Side-chain swaps in a nanobody designed against a PAAR motif protein

The target was a PAAR motif protein from Pseudomonadota: MSGKPAARLADPVSHPLPPVLTGVPTSPNILIGYKPAWKGVPAASAAALKTAKKVSDTAIKVAKAATKAASGTPAFPAVKAACLASMGSTISSMSMGADIHICTTPYPIPPHGPGVVINGSKTVLINNLPAARQGDTVLEAIGGPNKISQGCMTVKIGG

The starting nanobody, numbered sequentially rather than by an antibody scheme, was: EVQLQASGGGFVQPGGSLRLSCAASGYTFSVFAVGWFRQAPGKEREFVSAIKTYGSPRTYYADSVKGRFTISRDNSKNTVYLQMNSLRAEDTATYYCAPSFDVNGRWIPAGDEYWGQGTQVTVSS

Computed backbone of the complex, before any changes:
């Protein structure tokens, strides 16, 4: 269908803390509606990150189930912390200069951590990276997916 | 889906050697660690060895296998190897490999869906 509103720093997201895209933009001079444009990861990075996220989420689920079966001090928070560290490092290493959002929404401990857009435009690139749009998914180190809920209504990006 | 397939098991006399392979599909080793675990009949699954698959390769061993087993990786083949020397009867088990995490010095597999069938190692005279 037609394009989607372009996403920028400070545009709304679905996770509540913070309720907007945040972080230090990697292309601060490229503006859409007076806000720095948001860039996602390349398709190859997105594929690898989805797989890594699934492995990480499985480990957390297994740890949760093991904690319910055993009444001792839970390993669950320690597994979440290890997964946050591992996924955070993976996101950083695969970002390729994409913008990184920092989500502090609880899970319930630790917070979700860094996130990147994984399904940006296939046709519009900003500094050789997919342009992010309203509706795009922000994959965060732990926890469920975040989404860009609103973008710049006067600038549409396809693809 | 991601699956790590263990192979290379067999029958061997005490003191003998085997080399196990753990091959990945649908997953690059560059982002996590791979761990070997084993389970003998009637016993709980136990950690054997792990290797980080990203950055500088760091290796980890259960006390029961230190000095006898060597873990290594070949990221170009998406494969991790476990060289088992000086095998003993108590090493008899089904060996499994999976993406693994170090949680405060304790190695855990990421989940049951990553094990494959495992490979049987039997050490007997």
């Amino acid at each position: 269908m037609s394009g989607k509103p372009a996403a920028r720093l400070a545009d709304p997201v679905s996770h509540p803390l913070p309720p907007v895209l945040t972080g230090v933009p990697t292309s601060p001079n490229i503006l859409i509606g007076y806000k720095p444009a948001w860039k996602g990861v390349p398709a190859a990075s997105a594929a690898a990150l989805k797989t890594a996220k699934k492995v990480s989420d499985t480990a957390i689920k297994v740890a949760k189930a093991a904690t319910k079966a055993a009444s001792g001090t839970p390993a669950f928070p320690a597994v979440k912390a290890a997964c946050l560290a591992s996924m955070g490092s993976t996101i950083s290493s695969m970002s390729m200069g994409a913008d990184i959002h920092i989500c502090t929404t609880p899970y319930p401990i630790p917070p979700h951590g860094p996130g990147v857009v994984i399904n940006g435009s296939k046709t519009v690139l900003i500094n050789n990276l997919p342009a992010a749009r309203q509706g795009d998914t922000v994959l965060e180190a732990i926890g469920g997916p975040n989404k860009i809920s609103q973008g710049c209504m006067t600038v549409k990006i396809g693809g | 889906e991601v699956q790590l397939q263990a192979s290379g098991g067999g029958f061997v006399q005490p003191g003998g050697s085997l080399r196990l392979s753990c091959a990945a599909s649908g997953y690059t080793f560059s982002v996590f660690a791979v761990g070997w675990f084993r389970q003998a009949p009637g016993k709980e699954r136990e950690f054997v060895s792990a290797i980080k698959t990203y950055g500088s390769p760091r290796t980890y061993y259960a006390d029961s296998v230190k000095g006898r087993f060597t873990i290594s990786r070949d990221n170009s083949k998406n494969t991790v190897y476990l060289q088992m020397n000086s095998l003993r009867a108590e090493d008899t088990a089904t060996y499994y490999c999976a993406p693994s995490f170090d949680v405060n010095g304790r190695w855990i597999p990421a989940g049951d869906e990553y094990w494959g069938q495992g490979t049987q190692v039997t050490v007997s005279s």

All structures and effects described here were computed, and none was confirmed by experiment.

The first variant carried F101L in the binder's CDR3 loop, where the phenylalanine had rested against target A59 and C83. The swap was predicted to be beneficial and became the baseline. Leucine kept the contact with C83 but not A59, and some packing elsewhere was lost too. The contacts did not explain the gain, though a smaller hydrophobic group may have fitted more easily against the target's helices.

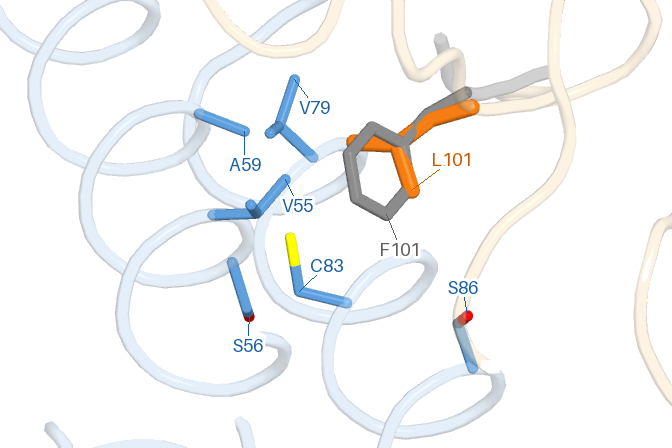
Binder swap F101L, with the old side chain in gray, the new one in orange, and target residues including A59 and C83 in blue. In every panel, a dashed line is a polar contact in that particular model; the description keeps to bonds found in a majority of the models.

V103Y replaced a CDR3 valine that sat against target P74, A78 and V79. It was predicted to be strongly deleterious and was dropped. The nanobody could no longer be placed on the target with confidence, suggesting that this patch had little room for a large aromatic ring.

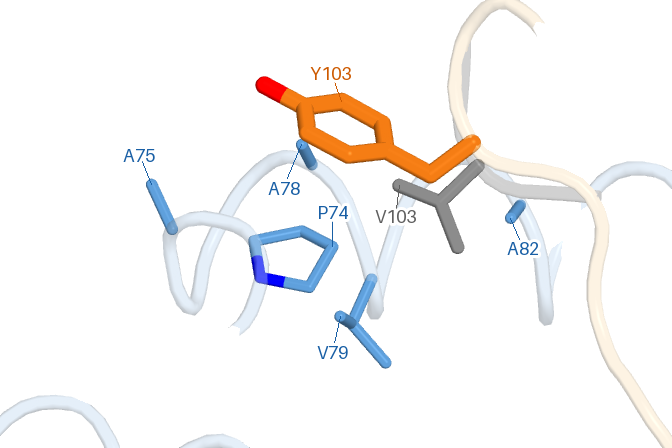
Binder swap V103Y beside target P74, A78 and V79.

In CDR1, F32L changed a phenylalanine that touched target S56 and S86. This swap was predicted to be advantageous and joined F101L in the baseline. Leucine kept both serines and also reached target V55 and M87. Nearby, binder S30 gained a backbone hydrogen bond with target A52, and binder V31 met target V55. The smaller side chain probably let the loop settle closer to the surface.

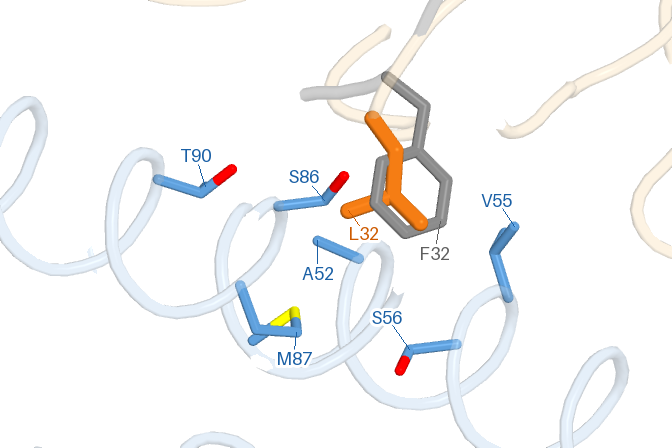
Binder swap F32L among target V55, S56, S86 and M87.

Y54S shortened a CDR2 tyrosine that lay across target S89 and T90. The change was predicted to be damaging, so tyrosine stayed. Serine only grazed S89, and CDR1 lost contacts with target A48, A52 and V55 while picking up T90. The ring may have both covered target surface and steadied the neighboring loop.

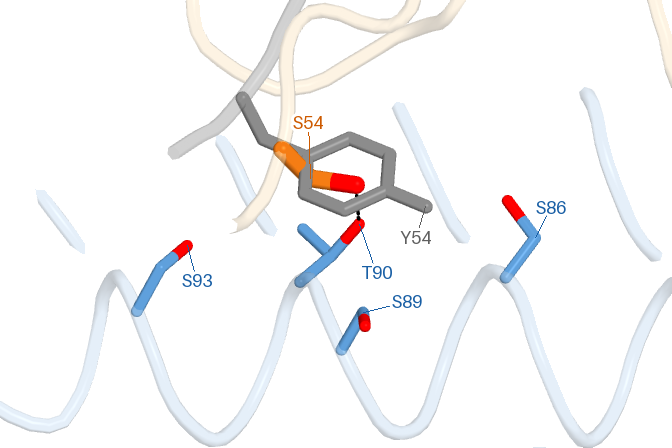
Binder swap Y54S near target S89, T90 and S93.

N104Y put a tyrosine in place of a CDR3 asparagine that just brushed target A78. Predicted to be severely damaging, it was set aside. No reliable binding arrangement emerged, so there were no new contacts to interpret. Extra bulk at this edge of the interface may have disturbed how the loop sat.

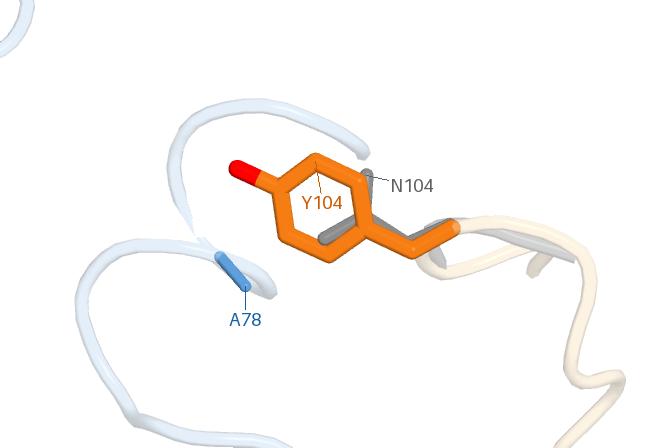
Binder swap N104Y near target A78, with the variant overlaid on the earlier pose.

A110G removed the methyl group of a CDR3 alanine in light contact with target V55, T58, A59 and V62. The effect was predicted to be highly deleterious, and alanine was retained. The binder's position on the target became uncertain. Glycine offers less nonpolar surface and gives the backbone more freedom, either of which could have unsettled the loop.

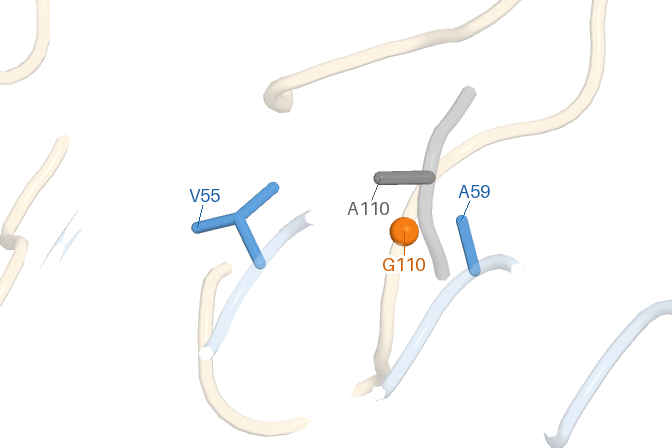
Binder swap A110G next to target V55 and A59.

Y27W enlarged a CDR1 tyrosine that had no consistent contact with the target. It was predicted to be neutral, and the baseline did not change. Tryptophan reached target T51, but binder S30 lost its hydrogen bond to target A52 and binder L32 let go of target S56. The gain and the losses plausibly cancelled.

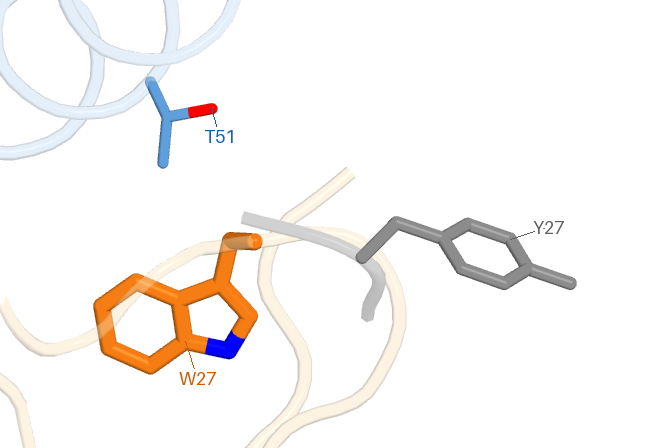
Binder swap Y27W beside target T51.

V103A trimmed the CDR3 valine that contacted target P74, A78 and V79. This variant was predicted to be strongly damaging and was not kept. It yielded no dependable pose. Since both a larger and a smaller residue fared badly, the patch seemed to call for a hydrophobic group close to valine in size.

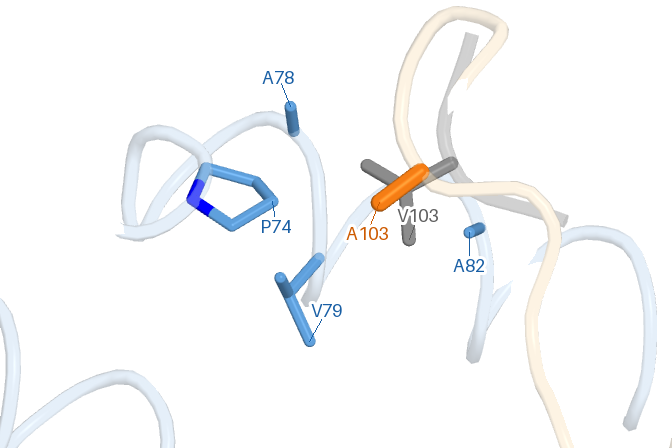
Binder swap V103A with target P74, A78, V79 and A82.

Further along CDR3, I108Y replaced an isoleucine that leaned on target P74. It was predicted to be severely deleterious, leaving the baseline as it was. The complex could not be modelled with confidence. A long ring with a polar tip may have been a poor substitute for a compact aliphatic group beside the proline.

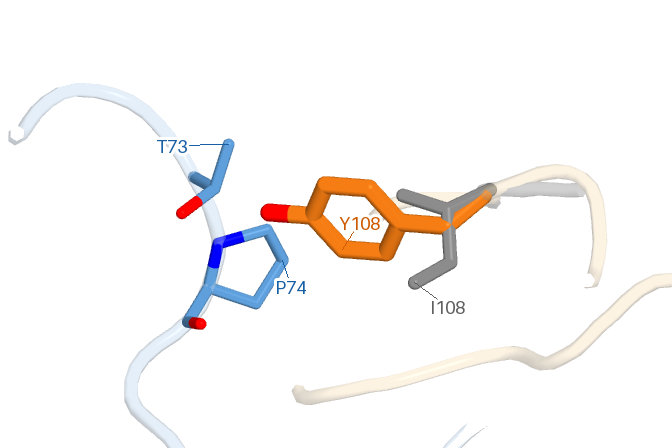
Binder swap I108Y near target T73 and P74, with the variant overlaid on the earlier pose.

Y27W/N104Y changed the CDR1 tyrosine that lacked a steady partner together with the CDR3 asparagine that skimmed target A78. The pair was predicted to be highly damaging and was discarded. Binder W27 met target T51 and binder Y104 met A78, but the pose shifted and CDR1 lost contacts with target A48, A52 and S56. Given the single swaps, N104Y was the likely cause. A new local contact can come at the expense of the wider fit.

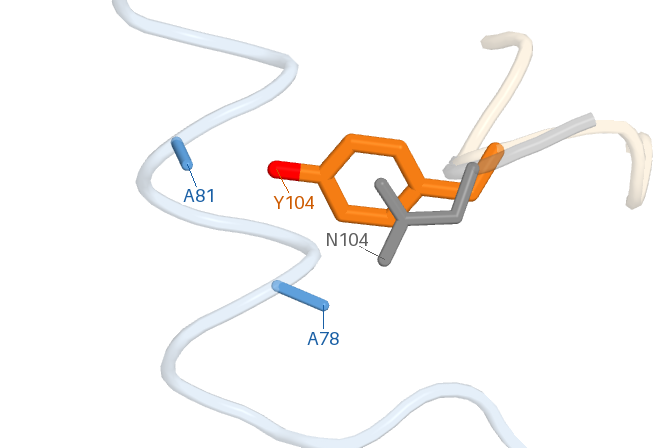
Binder swap N104Y from the paired variant, with target A78 and A81.

S30N/Y54G altered two loops. Binder S30 had touched target A48 and formed a backbone hydrogen bond with A52, while binder Y54 had covered target S89 and T90. Together the swaps were predicted to be deleterious, and neither was adopted. Neither new residue held a steady contact, and binder V31 and L32 traded contacts with target V55, S56 and S86 for ones with A48 and A52. Losing the ring probably contributed, as with Y54S, but the two effects could not be separated.

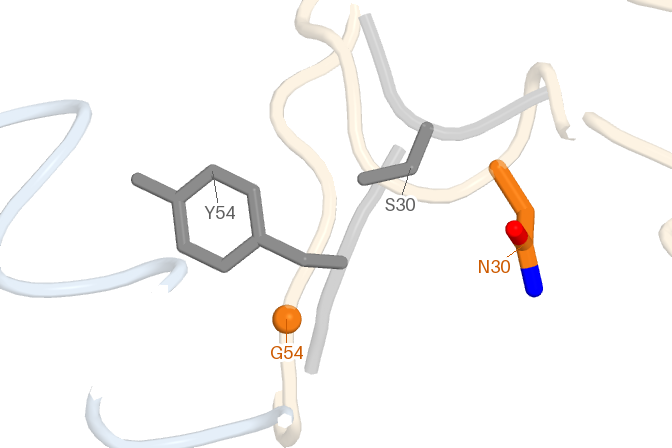
Binder swaps S30N/Y54G, with the old binder overlaid on the new pose and no target residue near enough to draw.

Y27W/K52D combined the CDR1 tryptophan with a charge reversal in CDR2, at positions where neither old residue consistently touched the target. The combination was predicted to be beneficial, and both swaps entered the baseline. Binder W27 lay against target T51 and V55, binder V31 moved from V55 to target T90 and M94, and binder Y54 gained target S93. Binder S30 lost its contacts, and D52 made no steady ones. Because Y27W alone had been neutral, K52D appeared to matter, by itself or in concert with the tryptophan. Its effect was presumably indirect, perhaps through loop shape or charge.

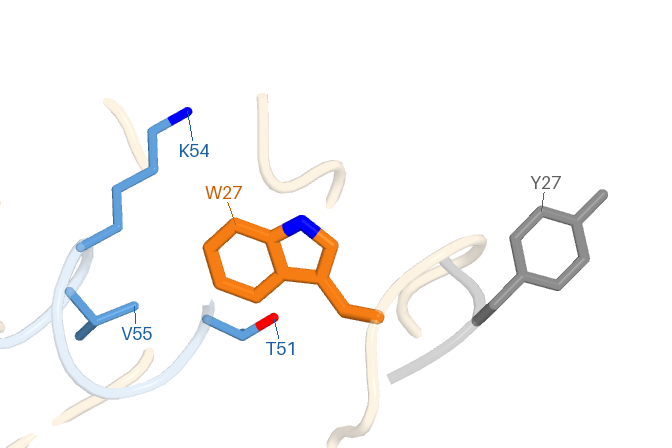
Binder swap Y27W from the paired variant, with target T51, K54 and V55.

N104Y was then tried on this new baseline, where the asparagine still made only glancing contact with target A78. It was again predicted to be strongly deleterious and was left out. No trustworthy pose was found, suggesting that the difficulty lay with tyrosine at this position regardless of the changes in the other loops.

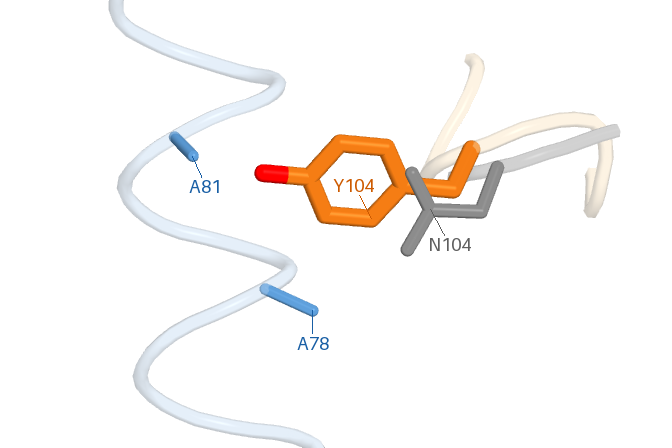
Binder swap N104Y beside target A78 and A81.

L101D introduced an acid where the CDR3 leucine nestled against target A82 and C83. The swap was predicted to be severely damaging, so leucine remained. The nanobody had no well-defined placement. Aspartate resembles leucine in shape, but burying its charge against nonpolar residues would be costly, which likely explained why it fared so much worse than either hydrophobic residue seen here.

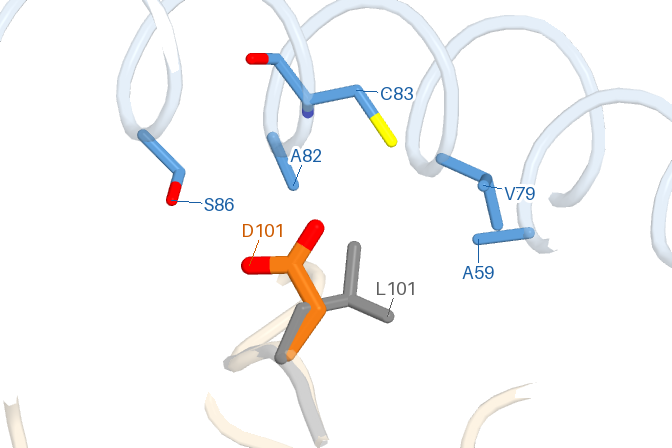
Binder swap L101D near target A59, A82 and C83, with the variant overlaid on the earlier pose.

V31L lengthened a CDR1 valine in contact with target A48, T90 and M94. It was predicted to be highly deleterious and was rejected. Leucine touched the same residues, while binder T28 lost its contact with target A48. That small difference hardly accounted for so large a drop, though the longer side chain may have crowded a snug site.

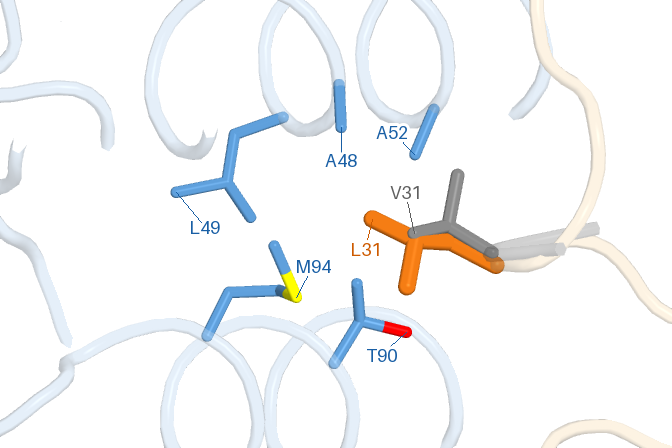
Binder swap V31L among target A48, T90 and M94.

In L32V/Y114P, the CDR1 leucine had contacted target A52 and V55, and the CDR3 tyrosine had lain against target V55 and T58, hydrogen bonding to the latter. The variant was predicted to be damaging and was not carried forward. Valine only skimmed target T51 and V55, and proline made no lasting contact. Binder V103 gained target A82, while binder Y54 lost target S93. Thinner packing around V55 and the missing hydrogen bond were plausible causes, but neither swap was tested alone.

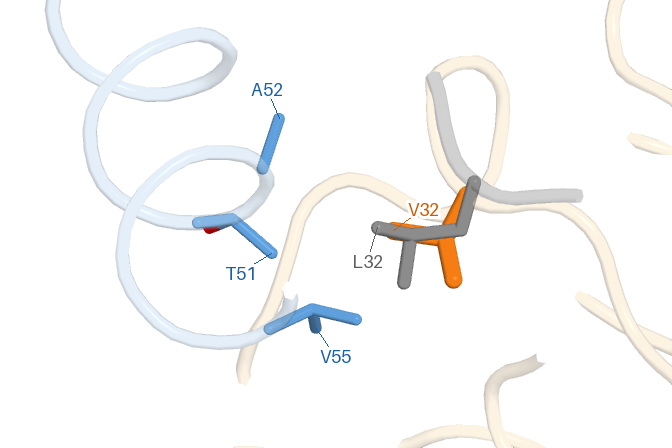
Binder swap L32V from the paired variant, with target T51, A52 and V55.

L32F/Y114N replaced the same leucine on target A52 and V55 and the same tyrosine on target V55 and T58. This pair was predicted to be strongly damaging, and the baseline stood. Phenylalanine kept only V55, and asparagine had no stable partner. Binder L101 lost target A82, although binder V31 gained a backbone hydrogen bond to target T90. Phenylalanine had already trailed leucine at binder position 32, and removing the tyrosine may have added to the cost, in unknown proportion.

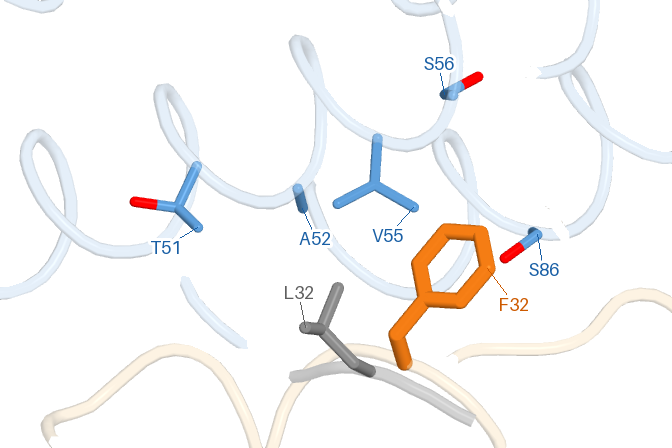
Binder swap L32F from the paired variant, with target A52, V55, S56 and S86.

The best design overall carried Y27W/F32L/K52D/F101L. It was predicted to be far better than the starting nanobody, with an interface modelled at moderate confidence.

Its sequence was: EVQLQASGGGFVQPGGSLRLSCAASGWTFSVLAVGWFRQAPGKEREFVSAIDTYGSPRTYYADSVKGRFTISRDNSKNTVYLQMNSLRAEDTATYYCAPSLDVNGRWIPAGDEYWGQGTQVTVSS

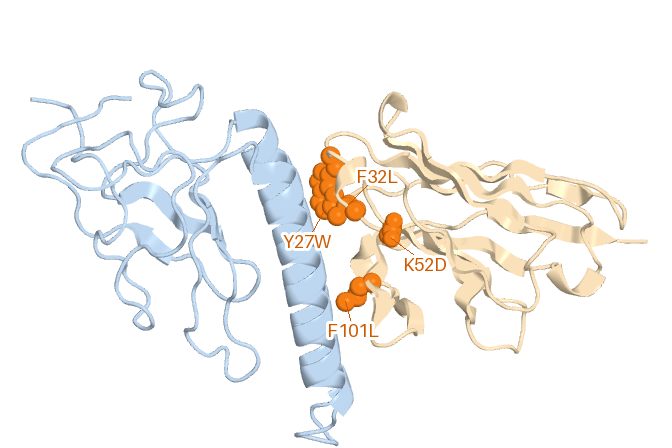
The whole final complex, with the target in pale blue, the binder in pale orange, and side chains that differ from the start as orange spheres.

The predictions favored a binder that covered the target's helical surface with closely fitted, mostly nonpolar side chains. In CDR3, that meant leucine at 101 against target A82 and C83, valine at 103 against target A78 and V79, isoleucine at 108, and alanine at 110, whose backbone hydrogen bonded to target A59. In CDR1, it meant valine at 31 against target A48, T90 and M94, and leucine at 32 against target A52 and V55.

Aromatic residues were favored around these aliphatic contacts: binder Y54 on target S93 and M94, binder Y114 on target V55 and T58, and binder W27 on target T51 and V55. The tryptophan was advantageous only alongside K52D, and the evidence for Y114 came from paired swaps. Binder E1 formed a salt bridge with target K54, and binder T28 and P99 touched target A48 and V55 respectively, but these positions were never varied.

The predictions disfavored tyrosine at binder positions 103, 104 and 108, phenylalanine in place of leucine at 32 and 101, an acid at 101, a longer side chain at 31, and trimming at 54, 103 or 110. On this target, matching side-chain size to each site appeared to count for more than adding bulk.